Student: A phenylalanine on one of the target's helices meets several antibody side chains at once. The target is a Helicobacter nucleotidyltransferase family protein: MRSELYLAYQKTTKGREMTTEQNNILSYLAVLKPELEKVGVTKLGLFGSYAKGNTHHNSDIDIVYEIDFDRFKNTIGGGFKYLVFFDKLQQQIQQQFNTDVDLCDASSMPLDKKETLLQGAIYV

The starting binder is an antibody Fv, numbered sequentially along each chain: VH: EVQLVQSGAEVKKPGSSVKVSCKASGGLFGAFAISWVRQAPGQGLEWMGGIDLLNDTTNYAQKFQGRVTITADESTSTAYMELSSLRSEDTAVYYCARQFNLSGGFNIWGQGTLVTVSS VL: NFMLTQPHSVSESPGKTVTISCTRSSGSIGSNYVYWYQQRPGSAPTTVIYRDTTRPSGVPDRFSGSIDSSSNSASLTISGLKTEDEADYYCQSYDDSLNSVVFGGGTKLTVL

Here is the predicted structure of the unmutated complex.
């Protein structure tokens, strides 16, 4: 498999071996990405301990996204529908991996916070 | 590659019920709507009803109100349509199809399930 | 409630242009988006026009959709007809008063 996703994956993890768990999560996010793009998601990635490969017992899967809210509003709707949509997304990922998931909307996150909180993030 | 995979063909007697399943694979299930659309031999598309999983809302076409039940199981990513009191006129291919919401267009279709009602 | 009326059949030669109409019987065609589907024999429908005029990825640019408020209709236009375009075509909209999807009766396109 020599897709753009594979090449980007290699560049973000160069110099270390990816765990099977990391590969499974990233592959699943890559399956979801085209669907999420249709409703306005512009970035989707893994960060935190799972992205760094140093998970502990009870580590949460930390997932970051950015979204074009106007596109989301024009497809799904605004207000409470935004909250319900991402709650459903979180639940589905949690069920897929039998592990707690945290979704982080980084659309308005300042650059300095991205550099500290999202260090080592792997985007699909 | 989101896919909707439906249960297999069924042969039913008049007066009985049929329950067709529609399993979503490779995509997000609980945030969209699923409708059921049937097509009798040589006929056009007929919307039967749909379920909005985001809002937990179910709409039925007036013609089928009282005979059709549409449900979903988010834990298995599967939607169901049950049609009761079957008659020969219910012989058709039954499709499930996905919408972003119940008023929208269908962006993904299942392969169809042939239900034949004969004595 | 309203109906969407389509011609039962249309035919045209390869390379020519065909237009399939979809007329709404009551209320404005502009009240909800119109969608168009292509269905080949033995296959599930596929979307060729989304939200009045938008082509999904992979649909050739010779397919186009339009709305005409004065005739209260939507149209699917296929230019440069190819034999592979031979199929049934359905329009679809939504009836807010019944909370129901409405399909047109379908049009069989023959390419001779």
């Amino acid at each position: 498999m020599r897709s753009e996703l594979y090449l980007a994956y290699q560049k973000t993890t160069k110099g270390r071996e990816m765990t099977t768990e990391q590969n499974n999560i990233l592959s699943y996010l890559a399956v979801l990405k085209p669907e999420l793009e249709k409703v306005g998601v512009t970035k989707l990635g893994l960060f935190g301990s799972y992205a760094k490969g140093n998970t502990h017992h009870n580590s949460d899967i930390d997932i970051v996204y950015e979204i074009d809210f106007d596109r989301f509003k024009n497809t799904i709707g605004g207000g409470f529908k935004y909250l319900v949509f991402f709650d459903k997304l979180q639940q589905q990922i949690q069920q897929q991996f039998n592990t707690d998931v945290d979704l982080c909307d980084a659309s308005s996150m300042p650059l300095d916070k991205k550099e500290t909180l999202l260090q080592g993030a792997i985007y699909v | 590659e989101v896919q909707l995979v439906q249960s297999g063909a069924e042969v039913k007697k008049p007066g009985s019920s049929v329950k067709v399943s529609c399993k979503a694979s490779g995509g997000l299930f609980g945030a969209f709507a699923i409708s059921w659309v049937r097509q009798a031999p040589g006929q056009g598309l007929e919307w039967m009803g749909g379920i909005d999983l985001l809002n937990d809302t179910t709409n039925y076409a007036q013609k089928f109100q009282g005979r059709v039940t549409i449900t979903a199981d988010e834990s298995t990513s599967t939607a169901y349509m049950e049609l009761s009191s079957l008659r020969s006129e219910d012989t058709a291919v039954y499709y499930c199809a996905r919408q972003f919401n119940l008023s929208g267009g269908f962006n993904i279709w299942g392969q169809g399930t042939l239900v034949t009602v004969s004595s | 409630n309203f109906m969407l009326t389509q011609p039962h059949s249309v035919s045209e030669s390869p390379g020519k242009t065909v237009t399939i109409s979809c007329t709404r019987s009551s209320g404005s065609i502009g009240s909800n988006y119109v969608y168009w589907y292509q269905q080949r024999p033995g296959s599930a429908p596929t979307t060729v026009i989304y939200r009045d005029t938008t082509r999904p990825s992979g649909v050739p640019d010779r397919f186009s959709g339009s709305i005409d408020s004065s005739s209260n209709s939507a149209s699917l236009t296929i230019s440069g007809l190819k034999t592979e375009d031979e199929a049934d075509y359905y329009c679809q909209s939504y009836d807010d008063s019944l909370n129901s999807v409405v399909f047109g009766g379908g049009t069989k396109l023959t390419v001779l």

What surrounds that ring?

Tutor: It is target Phe85, and heavy Leu28, Ala31, Phe32 and Leu54 gather around it. All structures and binding outcomes here are computed predictions, untested by experiment.

Student: Heavy Phe100, in CDR-H3, rests against target Lys38 and Val39. What does F100V do?

Tutor: It is predicted to impair binding severely, and no reliable pose emerges. Valine probably lacks the reach and broad surface of the ring.

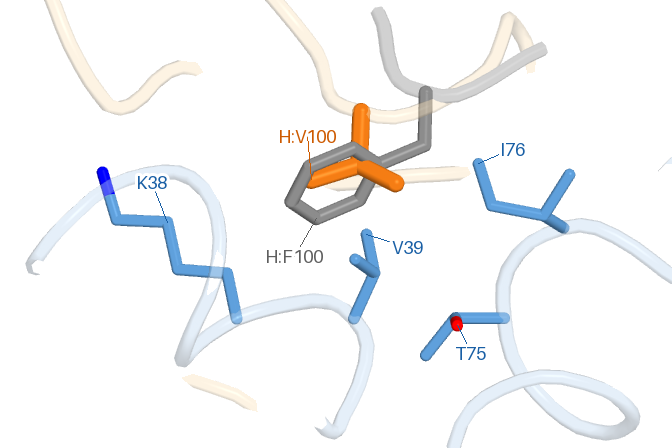
Heavy F100V near target Lys38 and Val39, with the old side chain gray, the new one orange and target residues blue. Here and below, any dashes link polar atoms that lie close in one sampled model; a bond that most other predictions lack is treated as absent in the text.

Student: Heavy Ala31, in CDR-H1, touches target Phe85. How about A31Q?

Tutor: That variant ranks far worse than the start and cannot be placed confidently. A long, polar side chain may fit poorly beside the aromatic ring.

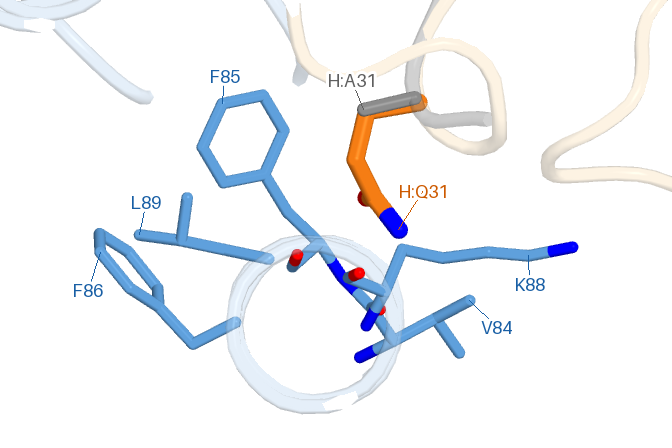
Heavy A31Q, overlaid on the earlier pose, near target Phe85 and Lys88.

Student: Heavy Asn101 hydrogen-bonds from CDR-H3 to the backbone of target Thr75. And N101T?

Tutor: It scores above the start and becomes the running best. Threonine trades that bond for contact with target Ile76, whose hydrocarbon side chain likely suits its methyl group.

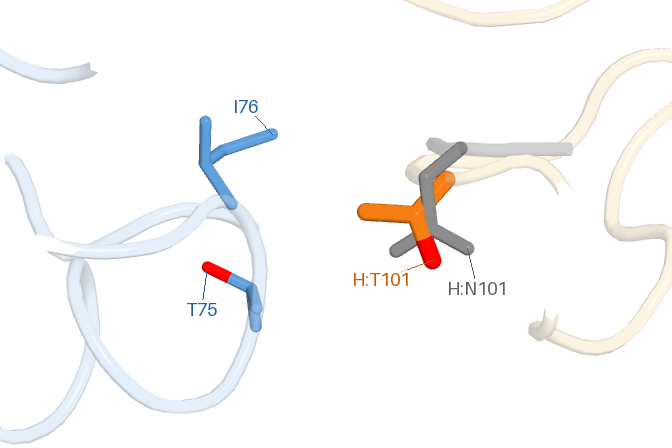
Heavy N101T beside target Thr75 and Ile76.

Student: In CDR-H1, heavy Phe29 makes a backbone hydrogen bond to target Gln92. What happens with F29L?

Tutor: It falls far below the running best, with no dependable pose. The contact doesn't explain this, since leucine has the same backbone; perhaps the ring supports the loop's shape.

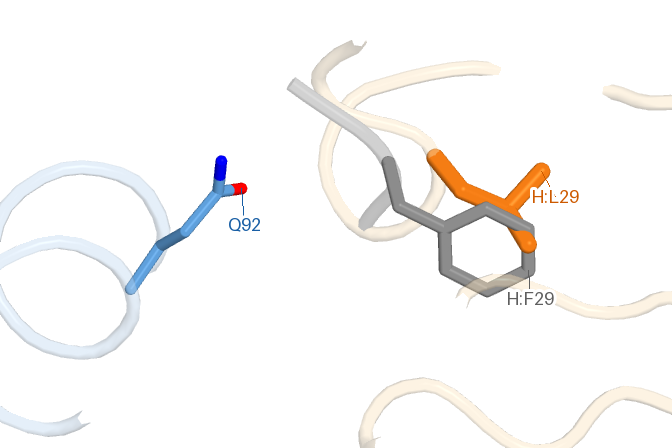
Heavy F29L with target Gln92.

Student: Heavy Gly27, in the same loop, also bonds to target Gln92 through its backbone. How does G27L fare?

Tutor: It is predicted to bind much more weakly, and its placement is uncertain. There may be too little room for a side chain as bulky as leucine.

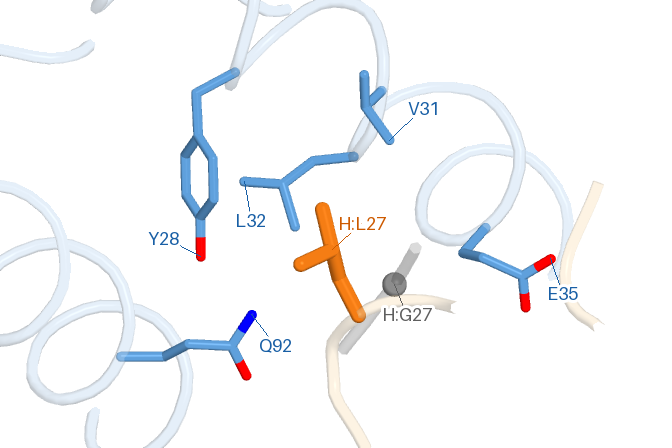
Heavy G27L near target Val31, Leu32, Glu35 and Gln92.

Student: Heavy Leu54, in CDR-H2, lies against target Lys81, Val84 and Phe85. What about L54W?

Tutor: The variant ranks far worse, without a convincing pose. Tryptophan is hydrophobic too, but presumably too large for the space leucine fills.

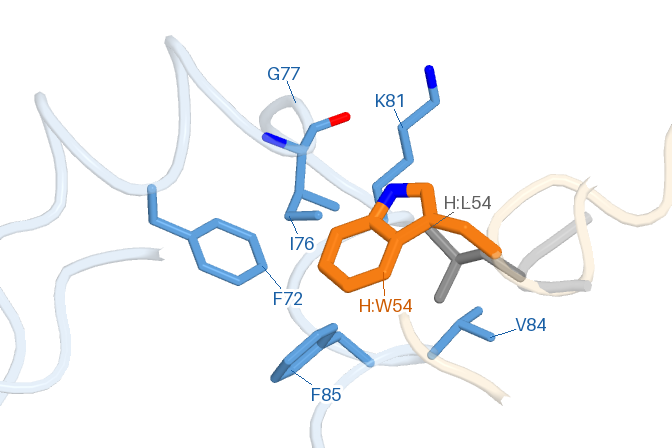
Heavy L54W, overlaid on the earlier pose, near target Lys81, Val84 and Phe85.

Student: Back in CDR-H1, heavy Leu28 contacts target Phe85, Leu89 and Gln92. What comes of L28S?

Tutor: Predicted binding is sharply impaired, and the new contacts are unclear. Small, polar serine probably leaves that hydrophobic patch uncovered.

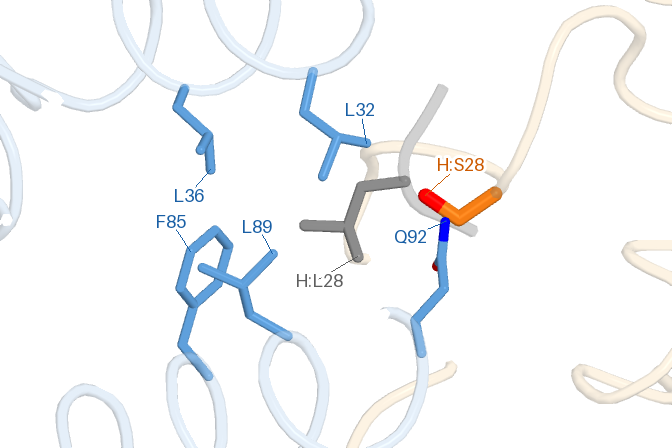
Heavy L28S, overlaid on the earlier pose, near target Phe85, Leu89 and Gln92.

Student: Heavy Arg98, in CDR-H3, forms a salt bridge with target Glu35 but sits near the positive target Lys38. How does R98S compare?

Tutor: It scores far below the running best and yields no trustworthy pose. Losing the salt bridge likely costs more than easing the repulsion saves.

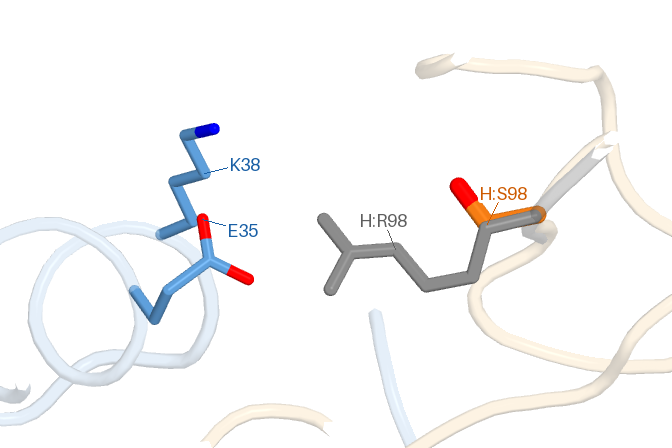
Heavy R98S, overlaid on the earlier pose, with target Glu35 and Lys38.

Student: Suppose the leucine against target Phe85, Leu89 and Gln92 becomes histidine, in heavy L28H?

Tutor: That ranks much worse, again with no settled placement. Histidine has more bulk than serine, so the two results suggest this position needs a nonpolar side chain of leucine's shape.

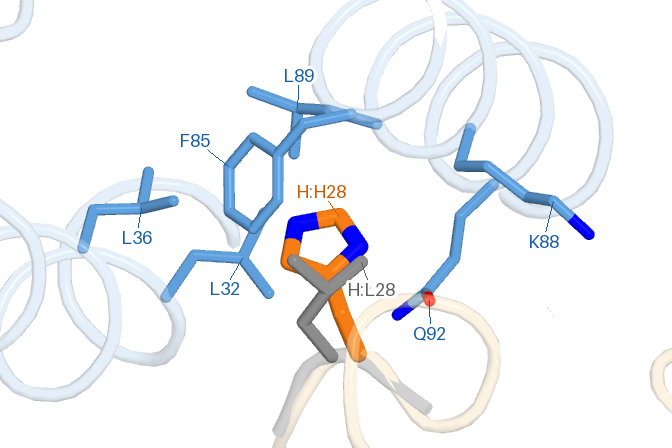
Heavy L28H, overlaid on the earlier pose, near target Leu32, Phe85 and Leu89.

Student: Heavy Asn107, in CDR-H3, has no consistent contact with the target. What does N107E do?

Tutor: It is predicted to improve binding and joins heavy N101T in the running best. Glutamate lies against target Lys38 and forms a salt bridge with it, which seems to outweigh the nearby negative charge of target Glu35.

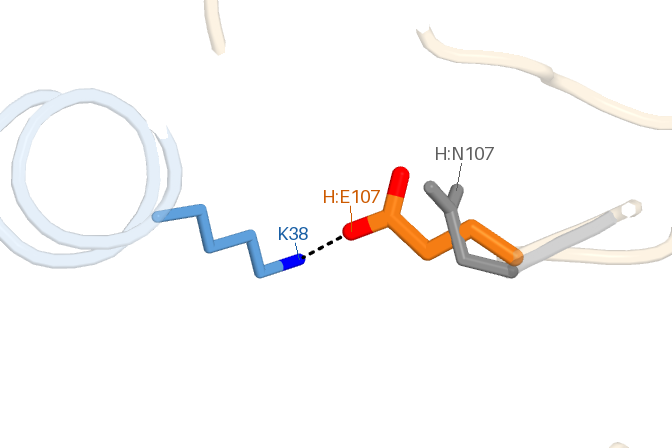
Heavy N107E with target Lys38.

Student: Heavy Phe100 now touches target Lys38, Val39 and Ile76. And F100R?

Tutor: This variant is predicted to bind far more weakly. Arginine contacts target Lys38 and Thr75, leaving Val39 and Ile76. Heavy Phe32 loses those same two residues, and heavy Leu28 loses target Gln92. As with valine, the missing ring is the likely cause, and a positive charge beside lysine may add to the cost.

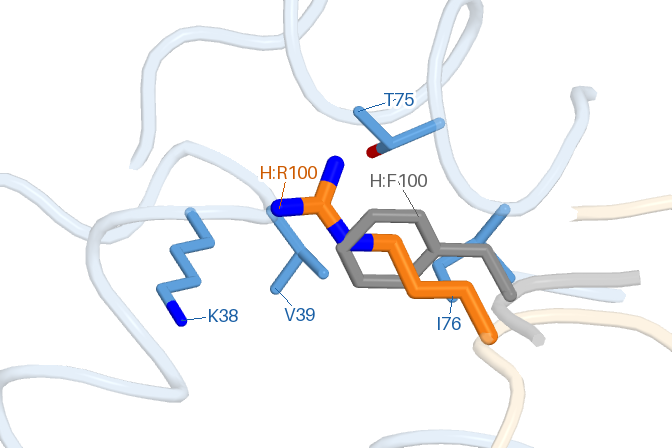
Heavy F100R among target Lys38, Val39, Thr75 and Ile76.

Student: Light Arg51, in CDR-L2, hydrogen-bonds to the backbone of target Asn74. What about R51Q?

Tutor: It ranks about the same, so arginine stays. Glutamine only grazes target Asn74, and heavy Glu107 loses its packing against target Lys38. The light chain's hydrogen bond appears to contribute little.

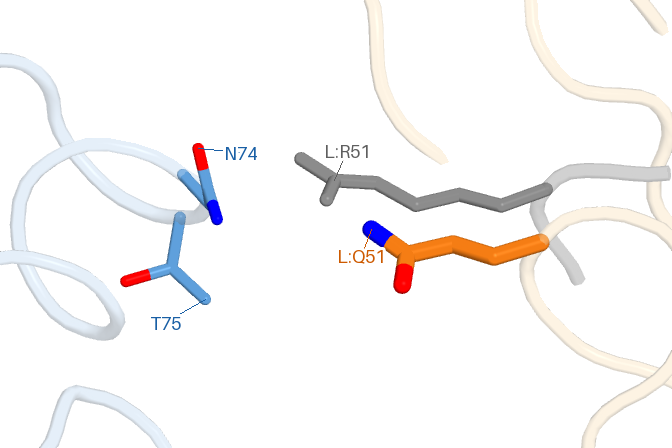
Light R51Q near target Asn74 and Thr75.

Student: Returning to heavy Gly27 and its backbone bond to target Gln92, how does G27S do?

Tutor: It scores roughly level with the running best and isn't carried forward. Serine keeps that bond and adds one to the backbone of target Val31. Meanwhile heavy Leu28 shifts from target Phe85, Leu89 and Gln92 to Leu32, Glu35 and Leu36. A small side chain apparently fits where leucine doesn't, though the exchange brings no net gain.

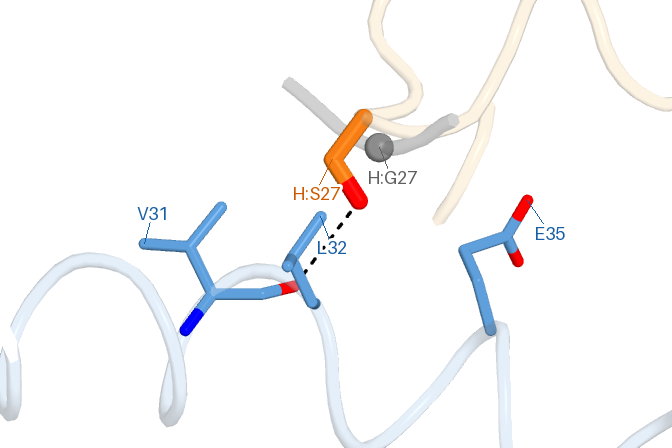
Heavy G27S beside target Val31, Leu32 and Glu35.

Student: And if the alanine touching target Phe85 becomes valine, in heavy A31V?

Tutor: It is predicted to bind much more tightly and becomes the running best. Valine contacts both target Phe85 and Lys88. Heavy Leu28 leaves target Phe85, Leu89 and Gln92 for Leu32 and Glu35, making a backbone hydrogen bond to the latter. Compact, nonpolar valine plausibly fills space that alanine leaves open and glutamine suits poorly, although the leucine's shift may also contribute.

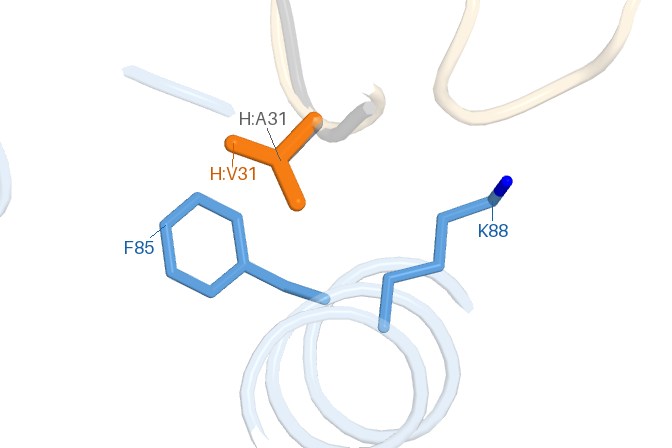
Heavy A31V with target Phe85 and Lys88.

Student: Which design ranks best overall?

Tutor: Heavy A31V+N101T+N107E, which ranks far better than the start and has a confidently predicted interface: VH: EVQLVQSGAEVKKPGSSVKVSCKASGGLFGVFAISWVRQAPGQGLEWMGGIDLLNDTTNYAQKFQGRVTITADESTSTAYMELSSLRSEDTAVYYCARQFTLSGGFEIWGQGTLVTVSS VL: NFMLTQPHSVSESPGKTVTISCTRSSGSIGSNYVYWYQQRPGSAPTTVIYRDTTRPSGVPDRFSGSIDSSSNSASLTISGLKTEDEADYYCQSYDDSLNSVVFGGGTKLTVL

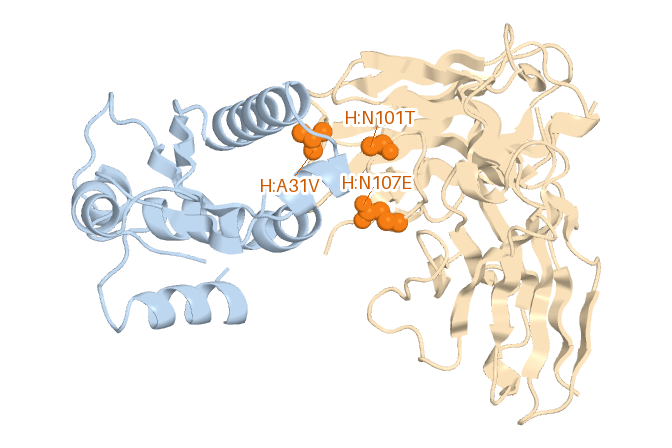
The whole complex, with the target pale blue, the binder pale orange and the heavy A31V+N101T+N107E side chains as orange spheres.

Student: So what does this target want from a binder?

Tutor: The predictions favor closely fitted hydrophobic contact with its helices, supplied by the heavy chain. Around target Phe85, that means valine at heavy 31 and leucine at heavy 54, with heavy Leu28 nearby against target Leu32 and Leu36. Target Val39 and Ile76 suit the ring of heavy Phe100, with heavy Thr101 also on the isoleucine. Heavy Phe32 spans both patches, though no variant tests it.

They also favor paired charges: heavy Arg98 with target Glu35, and heavy Glu107 with target Lys38. Heavy Phe29 is best kept and heavy 27 kept small, while light 51 tolerates glutamine. The things to avoid are polar replacements for heavy Leu28, a long polar side chain at heavy 31, excess bulk at heavy 27 or 54, and losing either the ring at heavy 100 or the charge at heavy 98.